Scientist: The target is a DUF433 domain-containing protein from the Terrabacteria group, with this sequence: MIARQPGIRRGRPILAGTSVSVNRIVRWHKQGIAPEEIGRRIGHVSIAQIYAALTYYHANREAVEADMAGEDEEADRLEQEWYEAERGQR

The starting minibinder is: SISRKEFKEQYERRRKSVLTAVATFKEKFANGETGLTPEEFAITLKGFLIVFERSVRNLEKLLN

Folding the sequences together gives this model.
Amino acid sequence: MIARQPGIRRGRPILAGTSVSVNRIVRWHKQGIAPEEIGRRIGHVSIAQIYAALTYYHANREAVEADMAGEDEEADRLEQEWYEAERGQR
Amino acid sequence: SISRKEFKEQYERRRKSVLTAVATFKEKFANGETGLTPEEFAITLKGFLIVFERSVRNLEKLLN
Repeated sequence: MIARQPGIRRGRPILAGTSVSVNRIVRWHKQGIAPEEIGRRIGHVSIAQIYAALTYYHANREAVEADMAGEDEEADRLEQEWYEAERGQR
Repeated sequence: SISRKEFKEQYERRRKSVLTAVATFKEKFANGETGLTPEEFAITLKGFLIVFERSVRNLEKLLN
């Protein structure tokens, strides 16, 4: 149910057979979005897959939290680089 | 915040949701589609119930 594939989500955990990351599901979960609503928003995964992703998070909480923090740091870095490039193009 | 009526309706929806997830997962395990040992299967089912419990606790925080 949970897999890692090189070239998909940079090898982060995904729902097997999809490109839907565990991190995406967990971020909604932490916002208080119910499992059934998460599944409805994605639209092509089963409720069992959503529960499996959240179960994986519970069992690997520290690792998943670290992965999500790394994603946030990378996004911040890329955003900063974009602002600097745009400023230089005045 | 939500009313007690809305809480009960949302609770039942989540309860049905977790039962559906359990039923689907048991079927996949029985068909050999999970690749899990019986021990890993049992641990995963407990995980589904823990996720359900957390979802209900979050819902309870919204009661008036």

Every structure and binding change we discuss is a computational prediction, not an observation.

What is the predicted effect on complex formation of replacing the binder's K with V at position 28, F with I at 48 and V with I at 51?

Colleague: Complex formation is predicted to be strongly disfavoured, so the start remains our working design. Binder K28 has no steady target contact, but F48 rests against target Y51 and A52, and binder V51 against target Y51 and L54. The variant has no reliable placement. Reshaping those second-helix contacts may be responsible, though no replacement is tested separately.

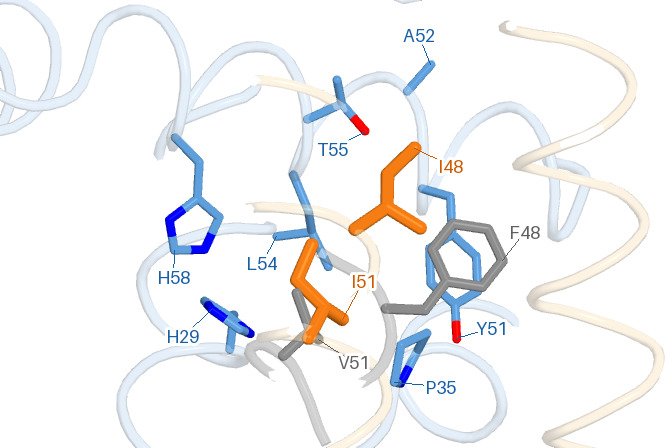
V to I at 51 and F to I at 48, with old side chains gray, new ones orange, and target residues, including Y51, A52 and L54, blue. Here and below, any dashes link polar atoms that lie close in one sampled model; only those that persist from model to model count as bonds in the text.

Scientist: Is F to I at position 52 harmful or helpful to the complex?

Colleague: Very harmful, the prediction says. Binder F52 only grazes target Y51, yet with isoleucine no convincing complex emerges. That light contact doesn't explain the loss; perhaps the ring supports the binder's own fold.

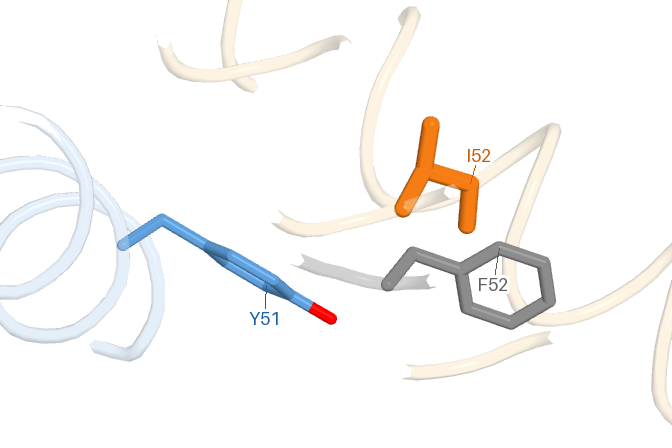
F to I at binder position 52, beside target Y51.

Scientist: I'm considering ordering a variant with F to A at position 25, R to E at 54 and L to Q at 62. Does it bind better or worse?

Colleague: Neither; predicted binding is about the same, so none is kept. Binder R54 hydrogen-bonds to target H58 but lies near the similarly charged target R61. E54 removes that pairing and hydrogen-bonds to target H29 and H58, while binder S17 gains contact with target E36. However, trimming binder F25 loses its contact with target M1, so gains and losses may cancel. Position 62 makes no lasting contact either way.

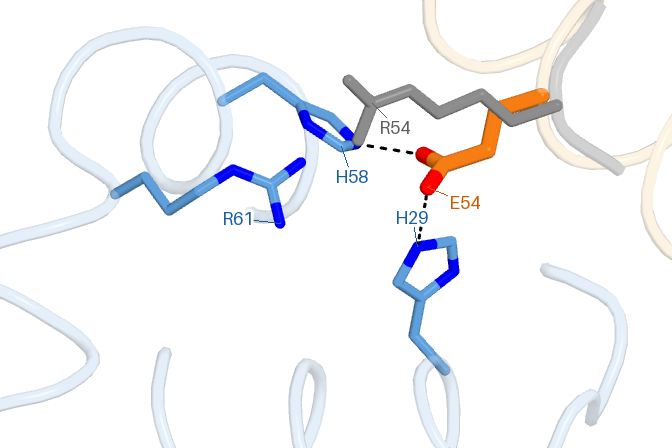
R to E at binder position 54, with target H29, H58 and R61.

Scientist: Predict what A to L at position 21 does to complex formation.

Colleague: It is predicted to be strongly disfavoured. A21, on the binder's first helix, nestles against target I47, A48 and Y51. The leucine variant cannot be placed reliably, suggesting that a space suited to a methyl group cannot take a longer, branched side chain.

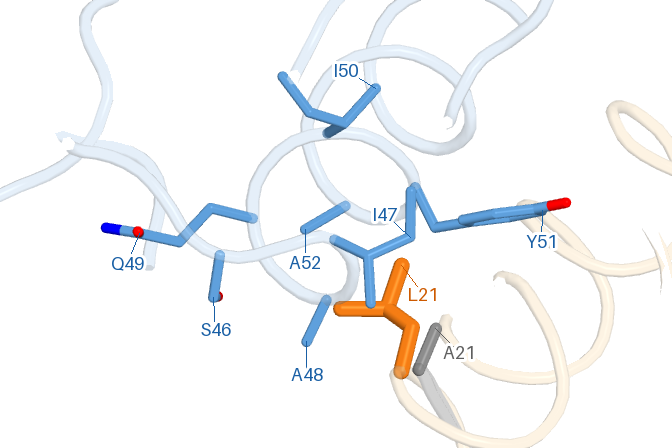
A to L at binder position 21, overlaid on the earlier pose near target I47, A48 and Y51.

Scientist: Is A to L at position 21 harmful or helpful together with G to Y at 47 and R to M at 54?

Colleague: Very harmful, as modelled, with no dependable binding arrangement. Binder G47 lightly touches target T55, where tyrosine might crowd it, and methionine cannot reproduce binder R54's hydrogen bond to target H58. But L21 alone already causes a large loss, so we can't judge the other two.

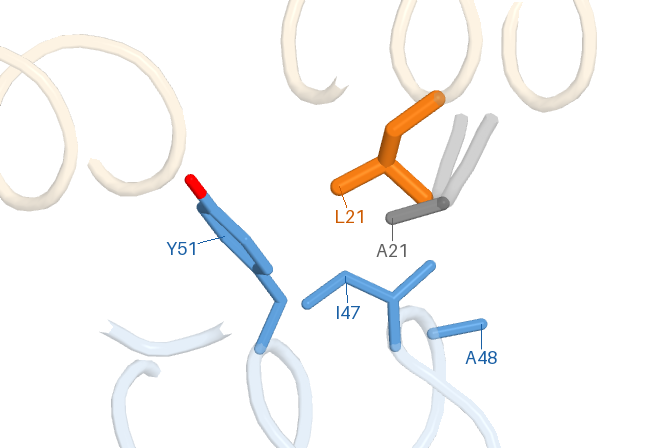
A to L at binder position 21, with target I47, A48 and Y51.

Scientist: If I order V to Y at position 51, should I expect better or worse binding?

Colleague: Much worse; predicted binding drops sharply. Binder V51 fits against target Y51 and L54, and the tyrosine variant finds no clear fit. This hydrophobic patch probably has room for a compact side chain but not a long ring with a polar tip.

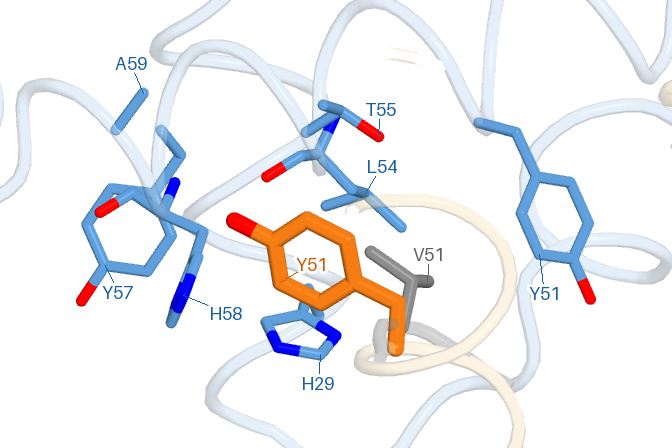
V to Y at binder position 51, overlaid on the earlier pose near target Y51, L54 and H58.

Scientist: How does F to Y at position 48 affect complex formation?

Colleague: It is predicted to be strongly disfavoured. Binder F48 lies against target Y51 and A52, with a backbone hydrogen bond to target T55. Tyrosine adds only a hydroxyl, yet the placement becomes uncertain. I infer that the ring's tip has little spare room, or that the hydroxyl would be buried without a partner.

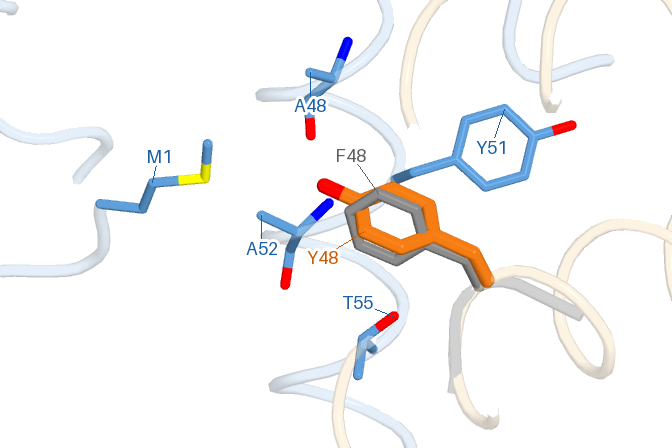
F to Y at binder position 48, overlaid on the earlier pose near target A48, Y51 and A52.

Scientist: And is F to V at position 48 harmful or helpful?

Colleague: Harmful in the prediction, though less so than tyrosine. Valine retains the contact with target Y51 and the backbone hydrogen bond to T55, but no longer reaches A52. Binder F25 picks up contacts with target A48 and A52, apparently without making up for the missing ring. The working design is still the start.

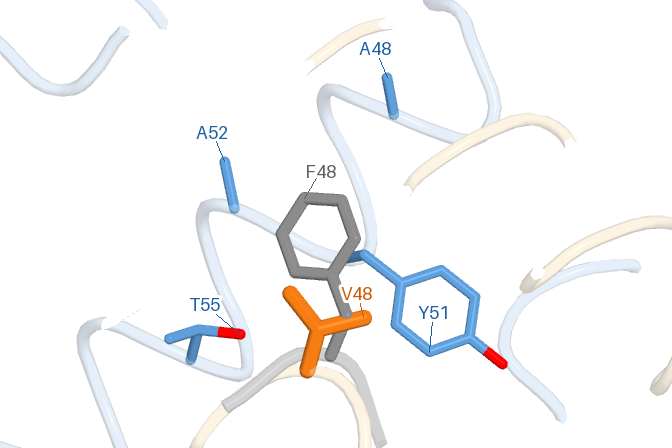
F to V at binder position 48, with target A48, Y51, A52 and T55.

Scientist: Suppose I order T to Q at position 24. Does it bind better or worse?

Colleague: Better; predicted binding improves, and Q24 enters the working design. Threonine simply rests against target A48. Glutamine keeps that contact and hydrogen-bonds to the backbone of target I47 and A48, while binder S17 gains contact with target E36. The longer side chain probably lets its amide reach backbone groups that threonine cannot, making polar contacts with otherwise nonpolar residues.

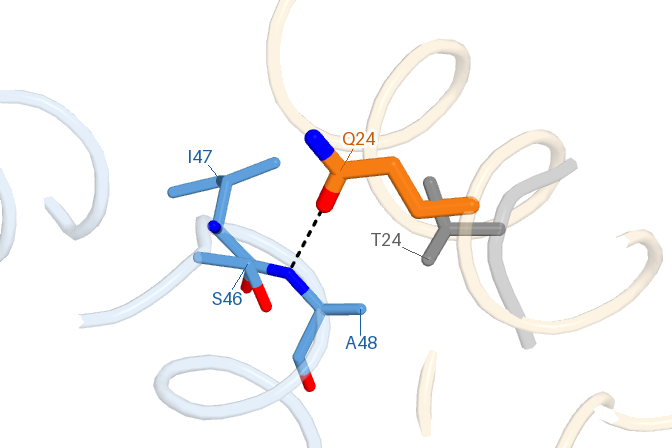
T to Q at binder position 24, with target S46, I47 and A48.

Scientist: With Q24 in place, predict the outcome of A to F at position 21.

Colleague: Complex formation is predicted to be strongly disfavoured. Alanine's close fit against target I47, A48 and Y51 gives way to an uncertain arrangement. As with leucine, the likely trouble is bulk holding the first helix away from the target.

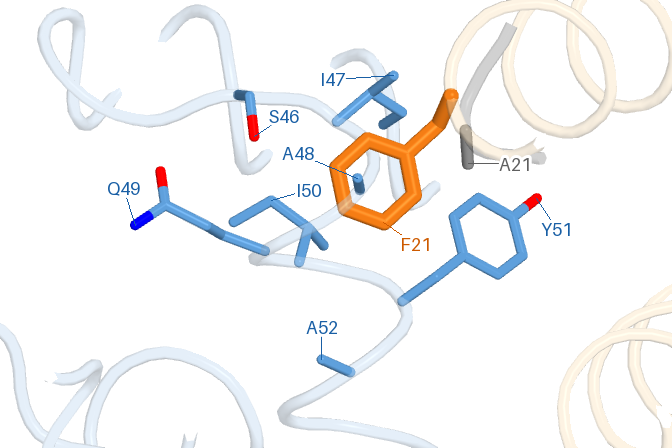
A to F at binder position 21, overlaid on the earlier pose near target I47, A48 and Y51.

Scientist: Is it harmful or helpful to combine R to E at position 14, F to R at 48 and F to N at 52?

Colleague: Very harmful, by prediction, leaving no trustworthy placement. Binder F48 now contacts target A48, Y51 and A52, so arginine would put charge on a largely nonpolar patch. Binder R14 skims target E36, which glutamate might repel, and N52 removes a ring near target Y51. Any of these could contribute.

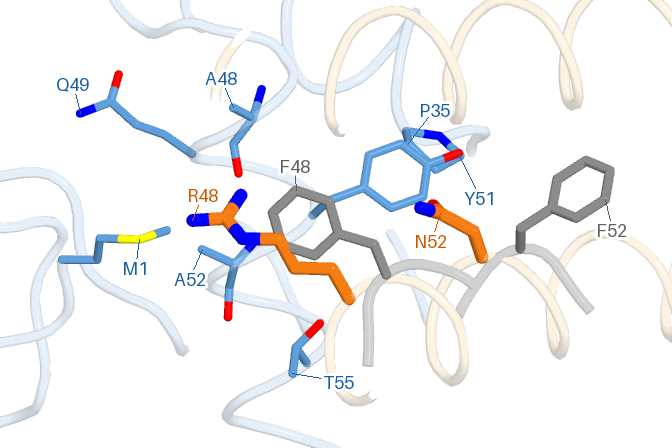
F to R at binder position 48 and F to N at 52, overlaid on the earlier pose near target A48, Y51 and A52.

Scientist: I'm weighing an order for V to W at position 51. Better or worse than the working design?

Colleague: Much worse in predicted binding. Valine sits against target Y51 and L54, whereas tryptophan leaves the complex poorly defined. Together with the tyrosine result, this suggests that large aromatics overfill the site.

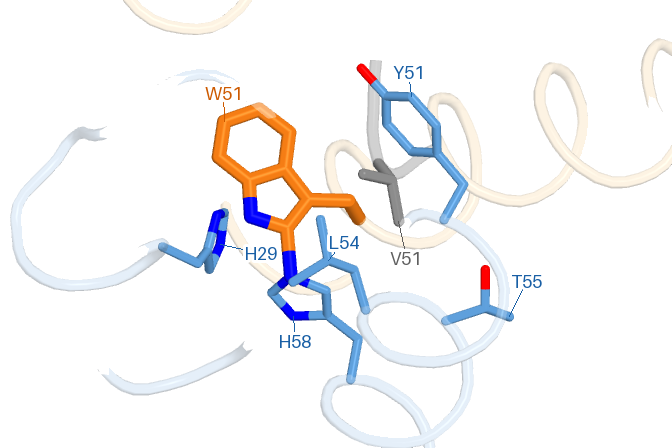
V to W at binder position 51, with target H29, Y51, L54, T55 and H58.

Scientist: What does V to F at position 18 do to complex formation?

Colleague: It is predicted to be favoured, and F18 joins Q24 in the working design. Both side chains contact target Y51 from the first helix, but phenylalanine may offer that ring a broader surface. This is an inference, since no new partner appears. In fact, binder S17 loses a hydrogen bond to target Y51, and binder A21 loses contact with target A48.

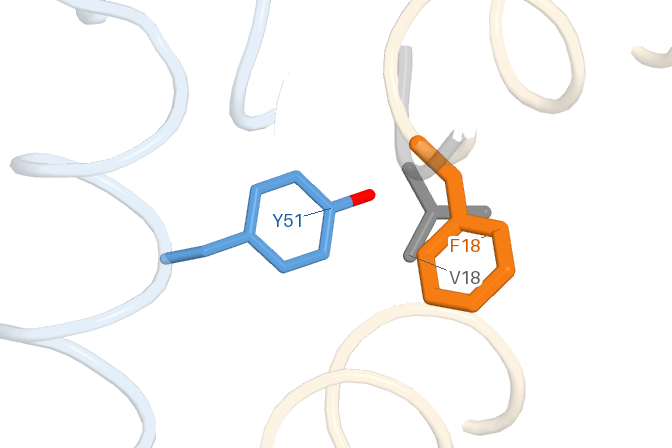
V to F at binder position 18, beside target Y51.

Scientist: Is S to F at position 17 harmful or helpful?

Colleague: Very harmful, as computed, so serine stays. Binder S17 lies against target E36; phenylalanine keeps that contact and also reaches target I47. The contacts alone don't explain the loss, though a bulky nonpolar ring might deprive the glutamate's charge of water.

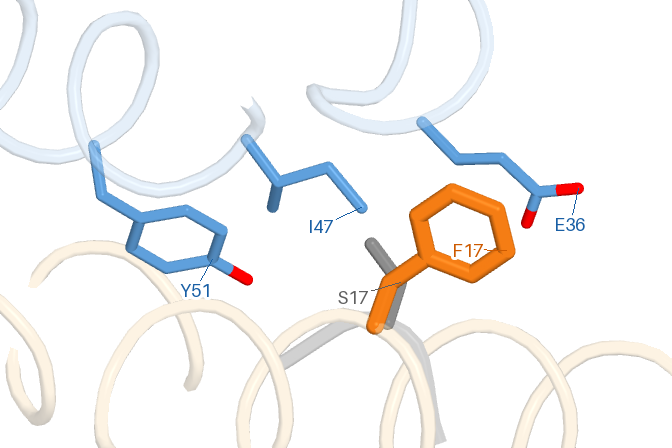
S to F at binder position 17, with target E36, I47 and Y51.

Scientist: If I order F to A at position 25, I to F at 50 and R to E at 54, is binding better or worse?

Colleague: Better; predicted binding improves, and all three are carried forward. Binder I50 has no regular target partner, whereas F50 lies against target H58. Binder E54 hydrogen-bonds to target H29 and H58 and removes the positive charge near target R61. Binder A25 gives up target M1 and only brushes A48. The earlier variant containing A25 and E54 is neutral, which makes F50 a plausible contributor, but that variant also differs at 18, 24 and 62, so the credit stays with the combination.

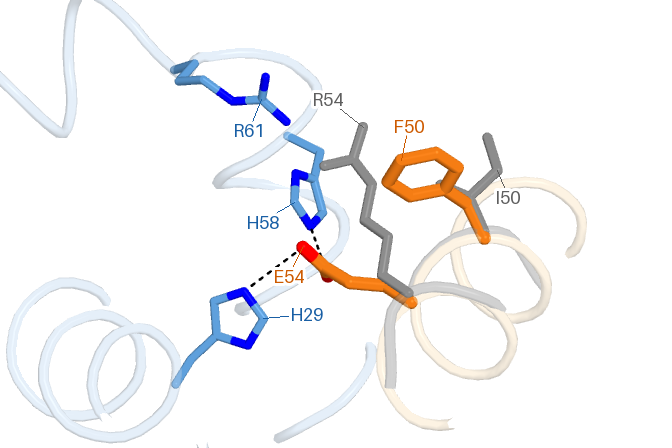
R to E at binder position 54 and I to F at 50, with target H29, H58 and R61.

Scientist: On this working design, predict the outcome of F to V at position 48.

Colleague: Complex formation is predicted to be disfavoured. Valine preserves the contact with target Y51 and the backbone hydrogen bond to T55, but loses target A48 and A52. Again it seems too short to cover the patch, so F48 stays.

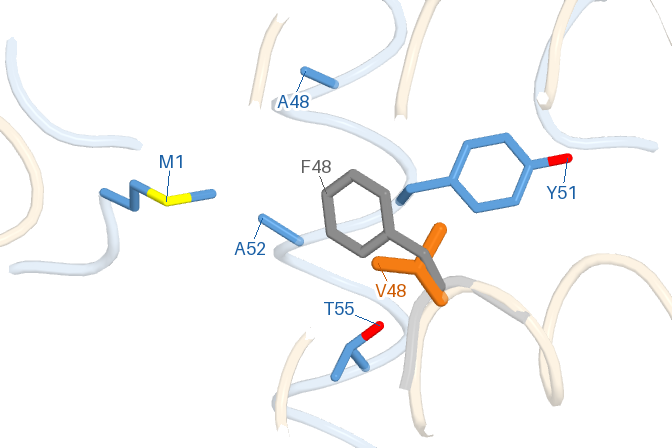
F to V at binder position 48, with target M1, A48, Y51, A52 and T55.

Scientist: Are R to P at position 13, R to Q at 14 and F to E at 48 together harmful or helpful?

Colleague: Very harmful in the prediction, with no credible docked arrangement, so none is kept. Binder R13 only grazes target E36, but proline could disrupt the first helix. Binder R14 contacts target A34, which glutamine may not reach, and E48 would bring charge to the patch formed by target A48, Y51 and A52. Their effects can't be separated here.

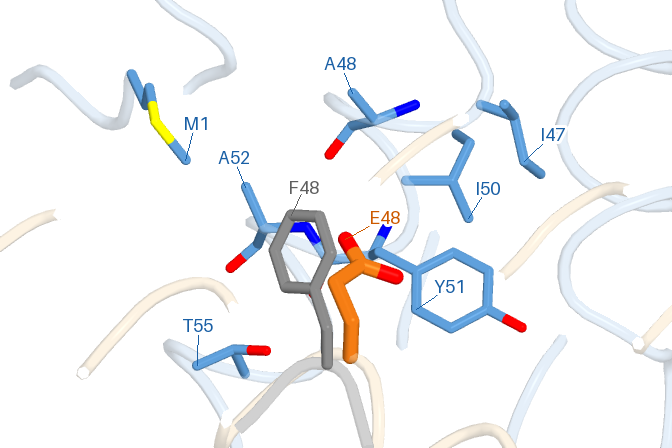
F to E at binder position 48, overlaid on the earlier pose near target A48, Y51 and A52.

Scientist: Which design comes out best overall?

Colleague: The one with V to F at position 18, T to Q at 24, F to A at 25, I to F at 50 and R to E at 54. It is predicted to bind far better than the start, with a confidently modelled interface. Its sequence is: SISRKEFKEQYERRRKSFLTAVAQAKEKFANGETGLTPEEFAITLKGFLFVFEESVRNLEKLLN

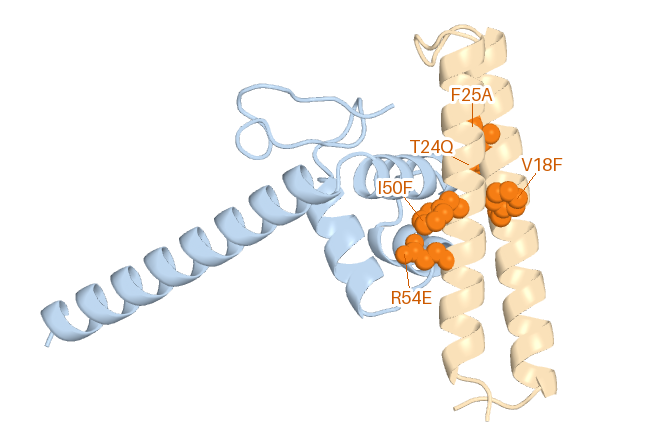
The final complex, with the target pale blue, the binder pale orange, and side chains that differ from the start as orange spheres.

Scientist: So what does this target want from a binder?

Colleague: The predictions favour closely fitted hydrophobic side chains around target Y51: phenylalanine at binder positions 18 and 48, small alanine at 21 and compact valine at 51. Beside that core, they favour glutamine at 24 to reach the backbone of target I47 and A48. They also favour an aromatic at binder position 50 against target H58 and glutamate at 54 bonding to target H29 and H58, though only as a set with binder A25.

They argue against bulk at binder position 21, large aromatics at 51, phenylalanine in place of S17, and isoleucine in place of F52, despite that ring's slight target contact. At 48, both the smaller valine and the hydroxyl-bearing tyrosine are predicted to weaken binding, as are the combinations that put a charge there.